User: The target is a STAS/SEC14 domain-containing protein from Gammaproteobacteria, possibly just one domain of it. What is its binding site like?

Target: MLTVEQRDECVTVSVMGELMLDDFREFESVVVSELEEHERVDVLMDLSNMTGFSIDAAWEDLKFSREHDKDFRRIAVITSDQWISWLVWLNGAFSGAQVQTFPEREDAEHWLATAK

Starting design, a 74-residue minibinder: MSEEKKKRIKEIVEIIKKSYKIIEEEAKDIDDALYGLLYFNFIAKKNLSPKEMEAVDEEFKKEARRVLERVEKQ

Co-folded model of the target and the binder:
């Protein structure tokens, strides 16, 4: 199950359970909508309650990152899973965004709020 | 770390190197290489403990960079 919120220039995603391709496409549509109003967006991804993800969702994530290589300012990912951190690192190779993982939501929110 | 765990980590590193070399040689373009890296890592997740994954994390990144760099030059 996935919830997506948007406030100003930030898209916030929270995942509970398994992240499937359709869930990721919902996130994509919100990002695209936000980009109609803003040149670049921030993303806060709370994956701390995610139990898994499909290979199709991971592949779509990589494709989306390449399609929007200049459209993200900062992407903060909340996780302590080393596997997720590797996937986040791989995605960062195709993005002009600053991408960082955090074990706690408060640290991620602080980082996104920091000027520049 | 015990000698047994060091031997296990070394074996995993060699598997990573061999598998990524195959991906590099078989990939027709960057998309093939990316999917290959992703697929291999999904399989590795099923066979590696969290501690083993942590121990080989830098090797995964290092070899991934080599594959992507080589395929991009093609």
């Amino acid at each position: 199950m996935l919830t997506v919120e948007q406030r100003d220039e930030c898209v916030t995603v929270s995942v509970m359970g398994e992240l499937m391709l359709d869930d990721f496409r919902e996130f994509e549509s919100v990002v695209v909508s936000e980009l109609e109003e803003h040149e670049r967006v921030d993303v806060l991804m709370d994956l701390s309650n995610m139990t898994g993800f499909s290979i199709d969702a991971a592949w779509e994530d990589l494709k989306f990152s390449r399609e929007h290589d200049k459209d993200f300012r900062r992407i903060a990912v909340i996780t302590s899973d080393q596997w997720i951190s590797w996937l986040v690192w791989l995605n960062g190779a195709f993005s002009g965004a600053q991408v960082q993982t955090f074990p706690e939501r408060e640290d991620a929110e602080h980082w996104l709020a920091t000027a520049k | 770390m015990s000698e047994e765990k060091k031997k296990r980590i070394k074996e995993i590193v060699e598997i990573i190197k061999k598998s990524y070399k195959i991906i590099e040689e078989e990939a027709k373009d960057i998309d093939d290489a990316l999917y290959g890296l992703l697929y291999f890592n999904f399989i590795a997740k099923k066979n590696l403990s969290p501690k083993e994954m942590e121990a080989v994390d830098e090797e995964f990144k290092k070899e991934a960079r080599r594959v992507l760099e080589r395929v991009e030059k093609q």

Model: The site is largely helical and hydrophobic, with target W59, W83, W86 and W89 among aliphatic residues, phenylalanines and the polar R66, D81 and Q82. The binder faces it with helices 2 and 3. All structures and outcomes here are computed, not measured.

User: What happens with N41->M/M53->I in the binder?

Model: Computed binding goes up. N41, on helix 2, lies against target W83 and W86; M41 touches W86 and L87 and forms a backbone hydrogen bond with W83. On helix 3, I53 keeps the methionine's contacts with target Q82 and W83 and adds W86. Binder K45 also gains a salt bridge to target D81, and binder D57 a hydrogen bond to W86. A more hydrophobic fit around the tryptophans may be responsible, though the swaps share the credit. This variant becomes the reference, the design to beat.

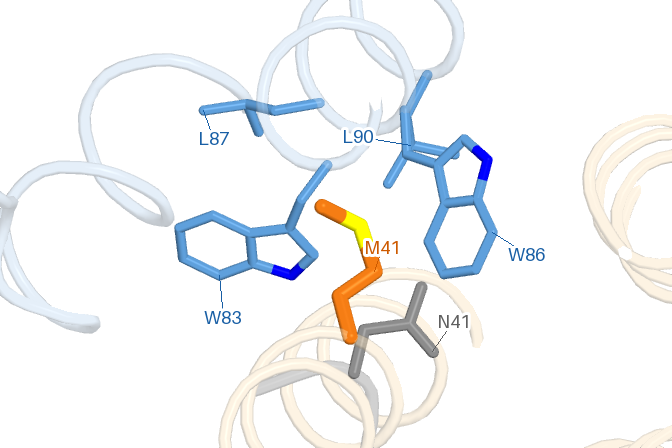
N41->M is shown by target W83, W86, L87 and L90, with the old side chain gray, the new one orange and the target's residues blue. Throughout, dashed lines are the polar contacts of just the one model drawn; the description keeps to bonds found in a majority of the models.

User: And L34->F, on helix 2?

Model: Computed binding stays about level. The ring keeps leucine's contacts with target W59, R66, L90 and F94 and also reaches A93. Leucine apparently covers this patch well enough, and it stays.

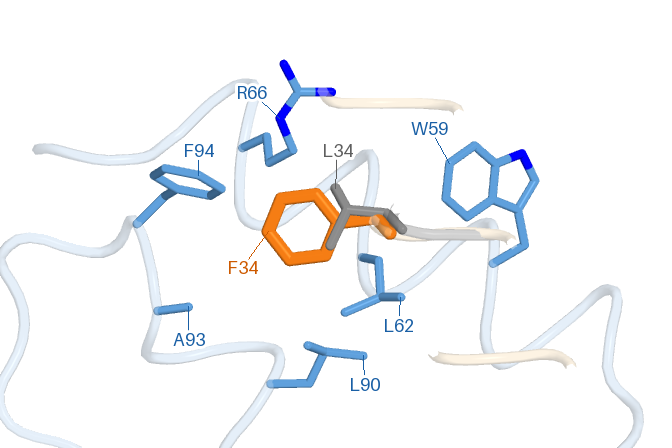
L34->F is shown with target W59, R66, L90, A93 and F94.

User: How does K45->M/F60->M fare?

Model: It is strongly disfavored by the calculation, which cannot place the binder reliably. In the reference, K45 on helix 2 pairs with target D81 and rests on W83, while F60 on helix 3 meets target W86. Methionine offers neither the charge nor the ring, and either loss could matter.

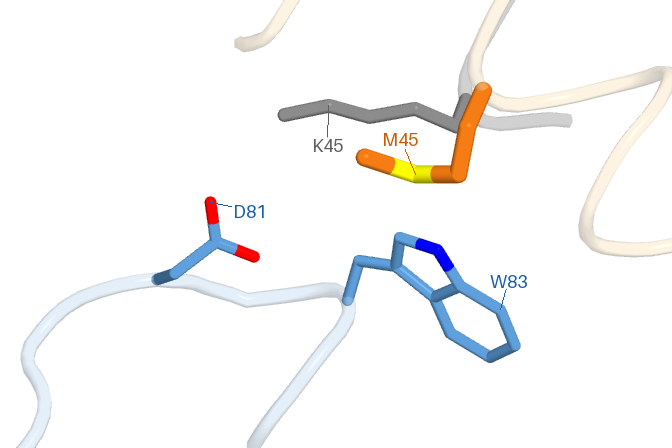
K45->M is shown with target D81 and W83.

User: What about M41->R?

Model: Computed binding goes down sharply, and no dependable complex emerges. M41 nestles against target W86 and L87, so arginine would probably bury a charge among hydrophobic groups. The reference keeps methionine.

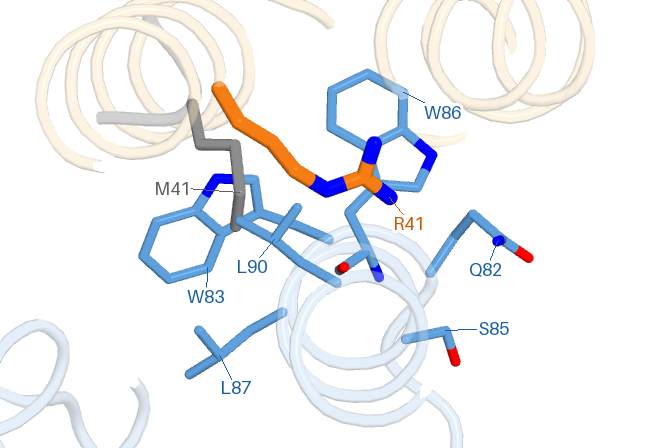
M41->R is shown near target W83, W86, L87 and L90, with the variant overlaid on the earlier design's pose.

User: What does F42->S/R65->D do?

Model: It is expected to hurt badly. F42, on helix 2, spans target F53, S54, I55, A58 and W83, whereas serine only grazes W83. On helix 3, D65 still touches target W89, as arginine does. The missing ring looks the likelier cause, but the swaps are not separated.

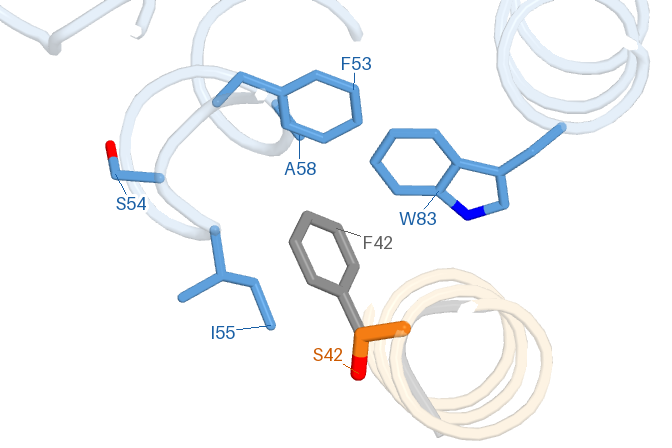
F42->S is shown with target F53, S54, I55, A58 and W83.

User: And Y35->F/K45->M?

Model: This variant comes out far behind in the prediction, with its placement uncertain. Y35, on helix 2, contacts target I55 and W59 in the reference, and phenylalanine removes only its hydroxyl. Both variants containing M45 fare badly, which casts suspicion on losing the salt bridge to target D81, although each carries a second swap.

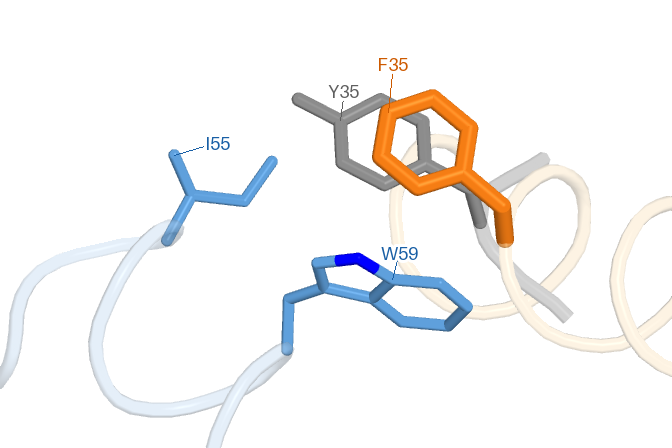
Y35->F is shown with target I55 and W59.

User: What is the outcome of D31->Y/F60->L?

Model: It is predicted to diminish binding. D31, on helix 2, forms a salt bridge with target R66 and touches W59. Tyrosine lies against W59, K63 and R66 but cannot pair charges, and binder E72 takes up a bridge to R66. L60 still meets target W86, while binder M41 loses its hydrogen bond to W83. The new contacts seem not to repay the losses, whichever swap is responsible.

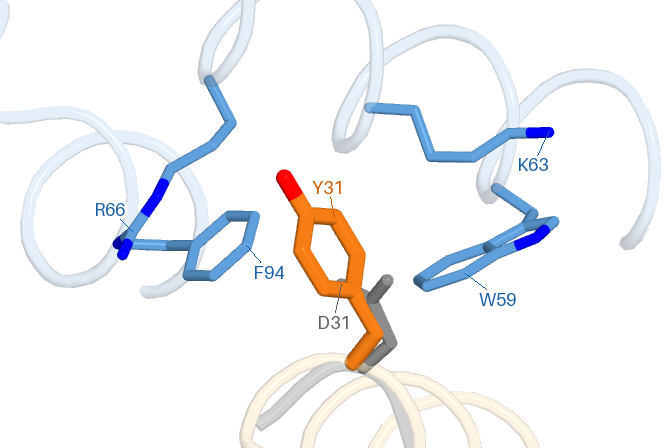
D31->Y is shown with target W59, K63 and R66.

User: How about L38->A/F60->K?

Model: Computed binding goes down steeply, and the binder finds no convincing position. L38, on helix 2, normally fits among target I55, A58, W59 and L62. Alanine would leave a gap there, and lysine puts a charge where F60 meets target W86. Either could be costly.

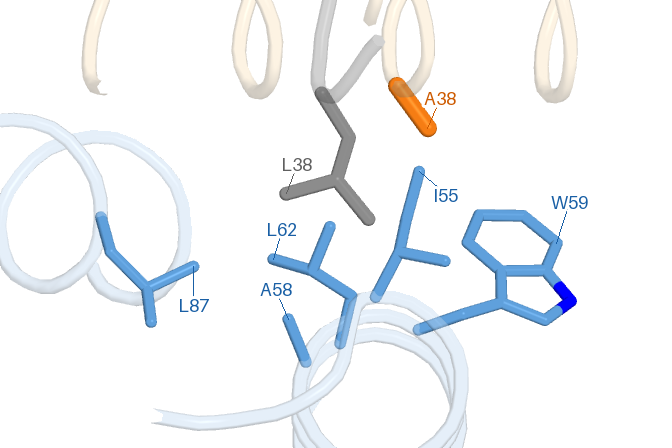
L38->A is shown near target I55, A58, W59 and L62, with the variant superimposed on the earlier design's pose.

User: What about K61->L, on helix 3?

Model: That swap is expected to help. Lysine touches target W89, while leucine reaches both W86 and W89. Binder L38 and M41 also pick up target L90, and binder L68 meets W89, although some contacts elsewhere lapse. A branched hydrocarbon plausibly suits the space by these rings better than a charged chain. This is the new reference.

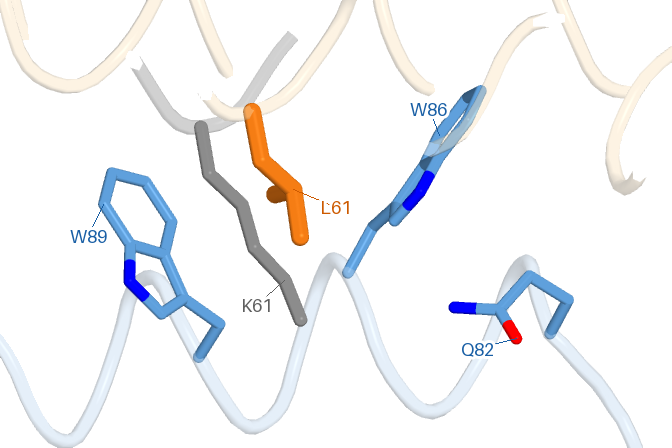
K61->L is shown with target Q82, W86 and W89.

User: And G36->A?

Model: The prediction is essentially unchanged. Neither residue at this helix 2 position makes lasting contact with the target. Alanine generally suits helices better than glycine, but no benefit shows, so glycine remains.

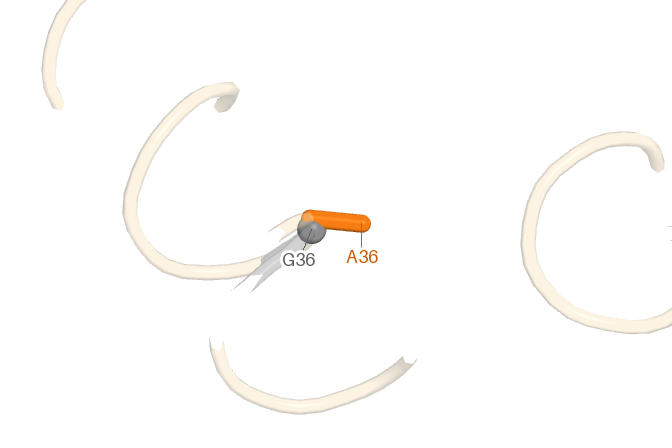
G36->A is shown with no target residue near enough to draw.

User: How does K5->E/A64->S do?

Model: It comes out ahead in the prediction. Position 5, on helix 1, has no persistent target contact with either charge, and S64, on helix 3, touches target W89 just as alanine does. Binder E54 regains target Q82, while binder L61 loses W86 and L68 loses F94. These contacts do not explain the gain, and neither swap can be singled out. Both enter the reference.

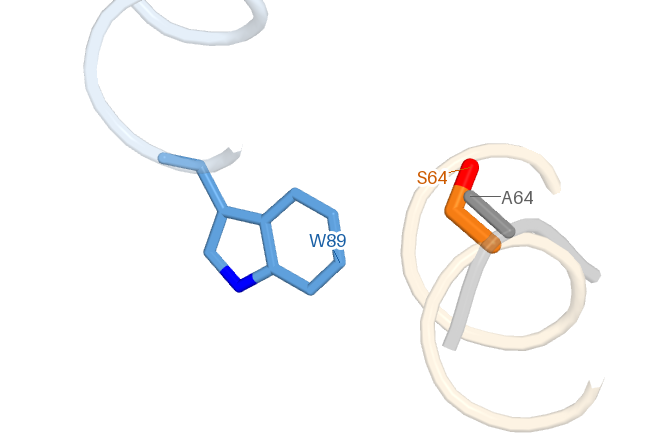
A64->S is shown with target W89.

User: What does G36->A do in this reference?

Model: Here computed binding goes down. Position 36 still makes no regular contact, and binder L61 even recovers target W86, so the interface offers no explanation. The same swap can evidently fare differently in a slightly different sequence. Glycine stays.

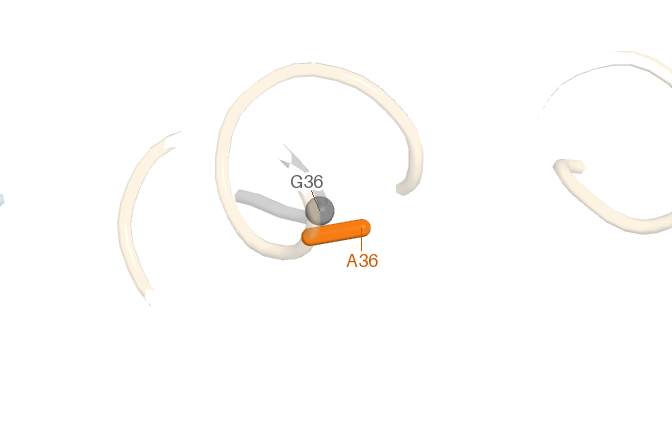
G36->A is shown with no target residue within drawing range.

User: And F42->N/E54->R?

Model: The calculation disfavors it heavily. Asparagine merely brushes target F53, giving up the phenylalanine's broad coverage. On helix 3, binder E54 rests against target Q82, which arginine hardly reaches, and the bridge from binder K45 to target D81 disappears. As with serine, a smaller polar residue at 42 accompanies a large drop, suggesting a need for hydrophobic bulk, though again a second swap is present.

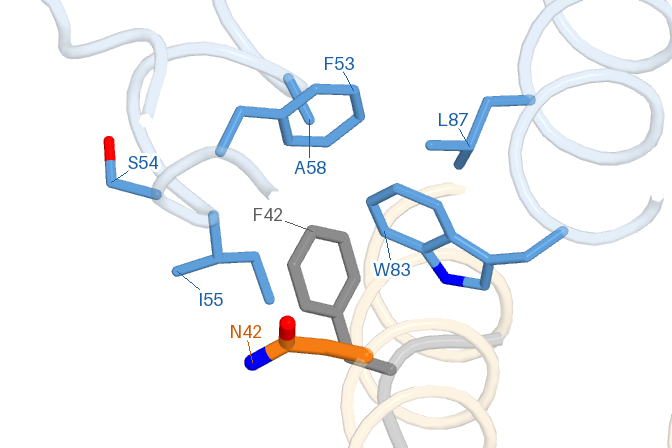
F42->N is shown with target F53, S54, I55, A58 and W83.

User: What about Y35->A?

Model: It is expected to hurt. Alanine still touches target W59, but with much less surface than tyrosine, and binder L38 loses target L90. The larger side chain probably covers W59 better and helps seat helix 2, so it is retained.

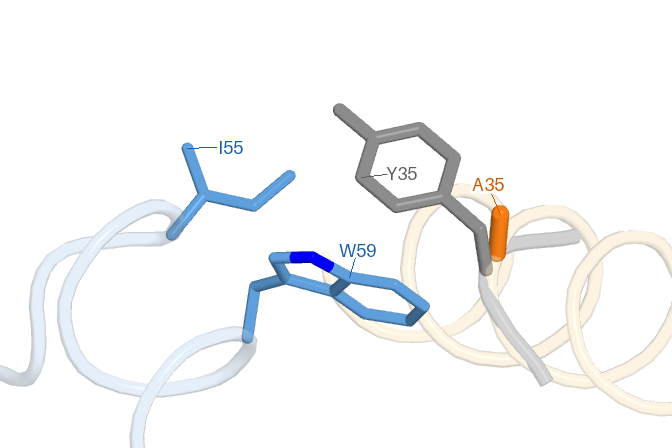
Y35->A is shown with target I55 and W59.

User: How does L38->I/F60->G fare?

Model: It is predicted to diminish binding greatly, leaving no trustworthy arrangement of the two proteins. L38 sits among target I55, A58, W59, L62 and L90, and isoleucine, branching closer to the backbone, may fit differently. Glycine removes the ring facing target W86 and can loosen helix 3. Their effects cannot be told apart.

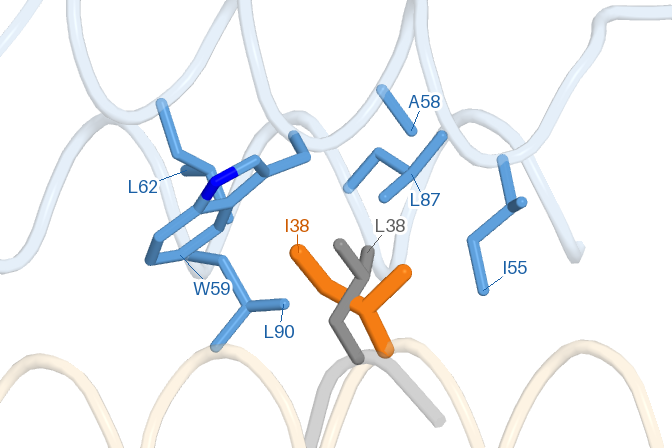
L38->I is shown with target I55, A58, W59, L62 and L90.

User: And Y20->L, on helix 1?

Model: It is predicted to boost binding. Neither residue stays in touch with the target, yet binder L61 regains target W86 and binder L68 regains F94. The effect may be indirect, perhaps through the way the binder's helices settle together. This variant becomes the reference.

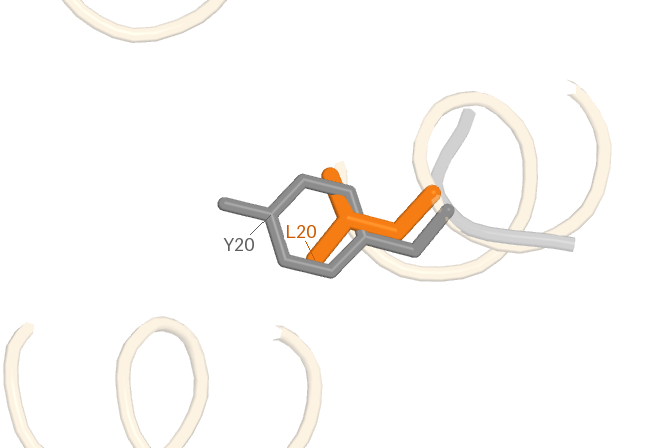
Y20->L is shown with no target residue close enough to include.

User: What happens with L38->W/R65->M?

Model: Computed binding goes down a long way. Tryptophan keeps target I55, W59, L62 and L90 but loses A58, while M65 touches target W89 as arginine does. Binder L34 also loses target W59, and binder F42 loses target S54. The bulky ring may displace its neighbors, although the swap at 65 could contribute.

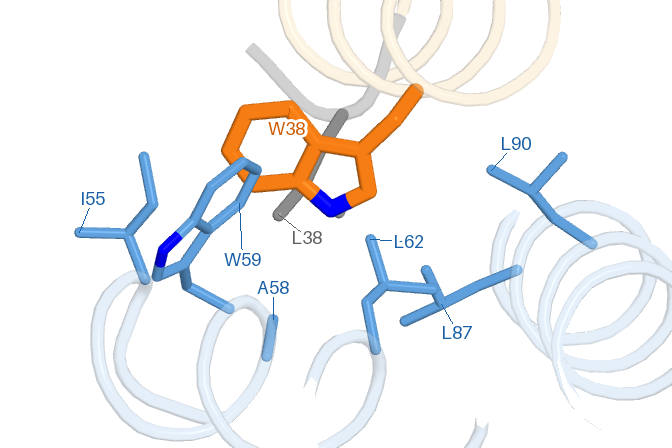
L38->W is shown with target I55, A58, W59, L62 and L90.

User: Which design is best overall?

Model: The one carrying K5->E/Y20->L/N41->M/M53->I/K61->L/A64->S. It comes out far ahead of the start in the prediction, with a confidently modelled interface.

Its sequence is: MSEEEKKRIKEIVEIIKKSLKIIEEEAKDIDDALYGLLYFMFIAKKNLSPKEIEAVDEEFLKESRRVLERVEKQ

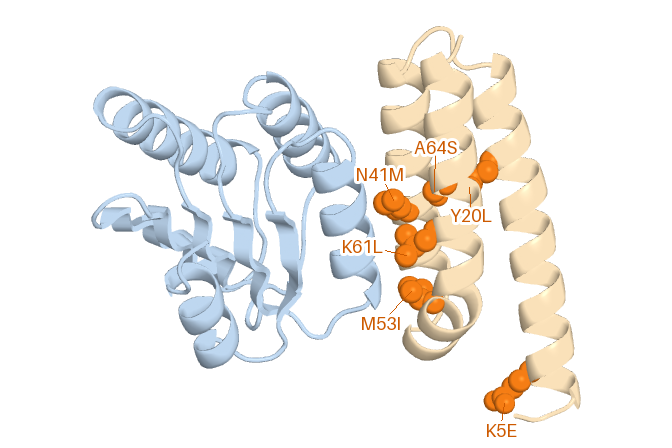
The whole final complex is shown with the target pale blue, the binder pale orange and the side chains that differ from the start as orange spheres.

User: So what does this target want from a binder?

Model: The predictions favor well-fitted hydrophobic side chains bordered by polar pairings. On helix 2, binder L34 and Y35 cover target W59, L38 fits among target I55, A58, W59, L62 and L90, and M41 meets target W86, L87 and L90. The ring of binder F42 spans the patch from target F53 to W83. On helix 3, binder I53, F60 and L61 gather around target W86, with L61 also reaching W89.

At the edges, the favored design pairs an acid at binder 31 with target R66 and a base at binder 45 with target D81, while binder D57 hydrogen-bonds to target Q82 and W86. Positions away from the interface, such as binder 20, can matter too.

The clearest things to avoid are arginine at binder 41 and alanine at 35, and extra bulk at 34 brings no predicted gain. The calculation also disfavors smaller polar residues at 42, losing the charge at 31 or 45, and replacing L38 or F60, though that evidence comes only from paired swaps.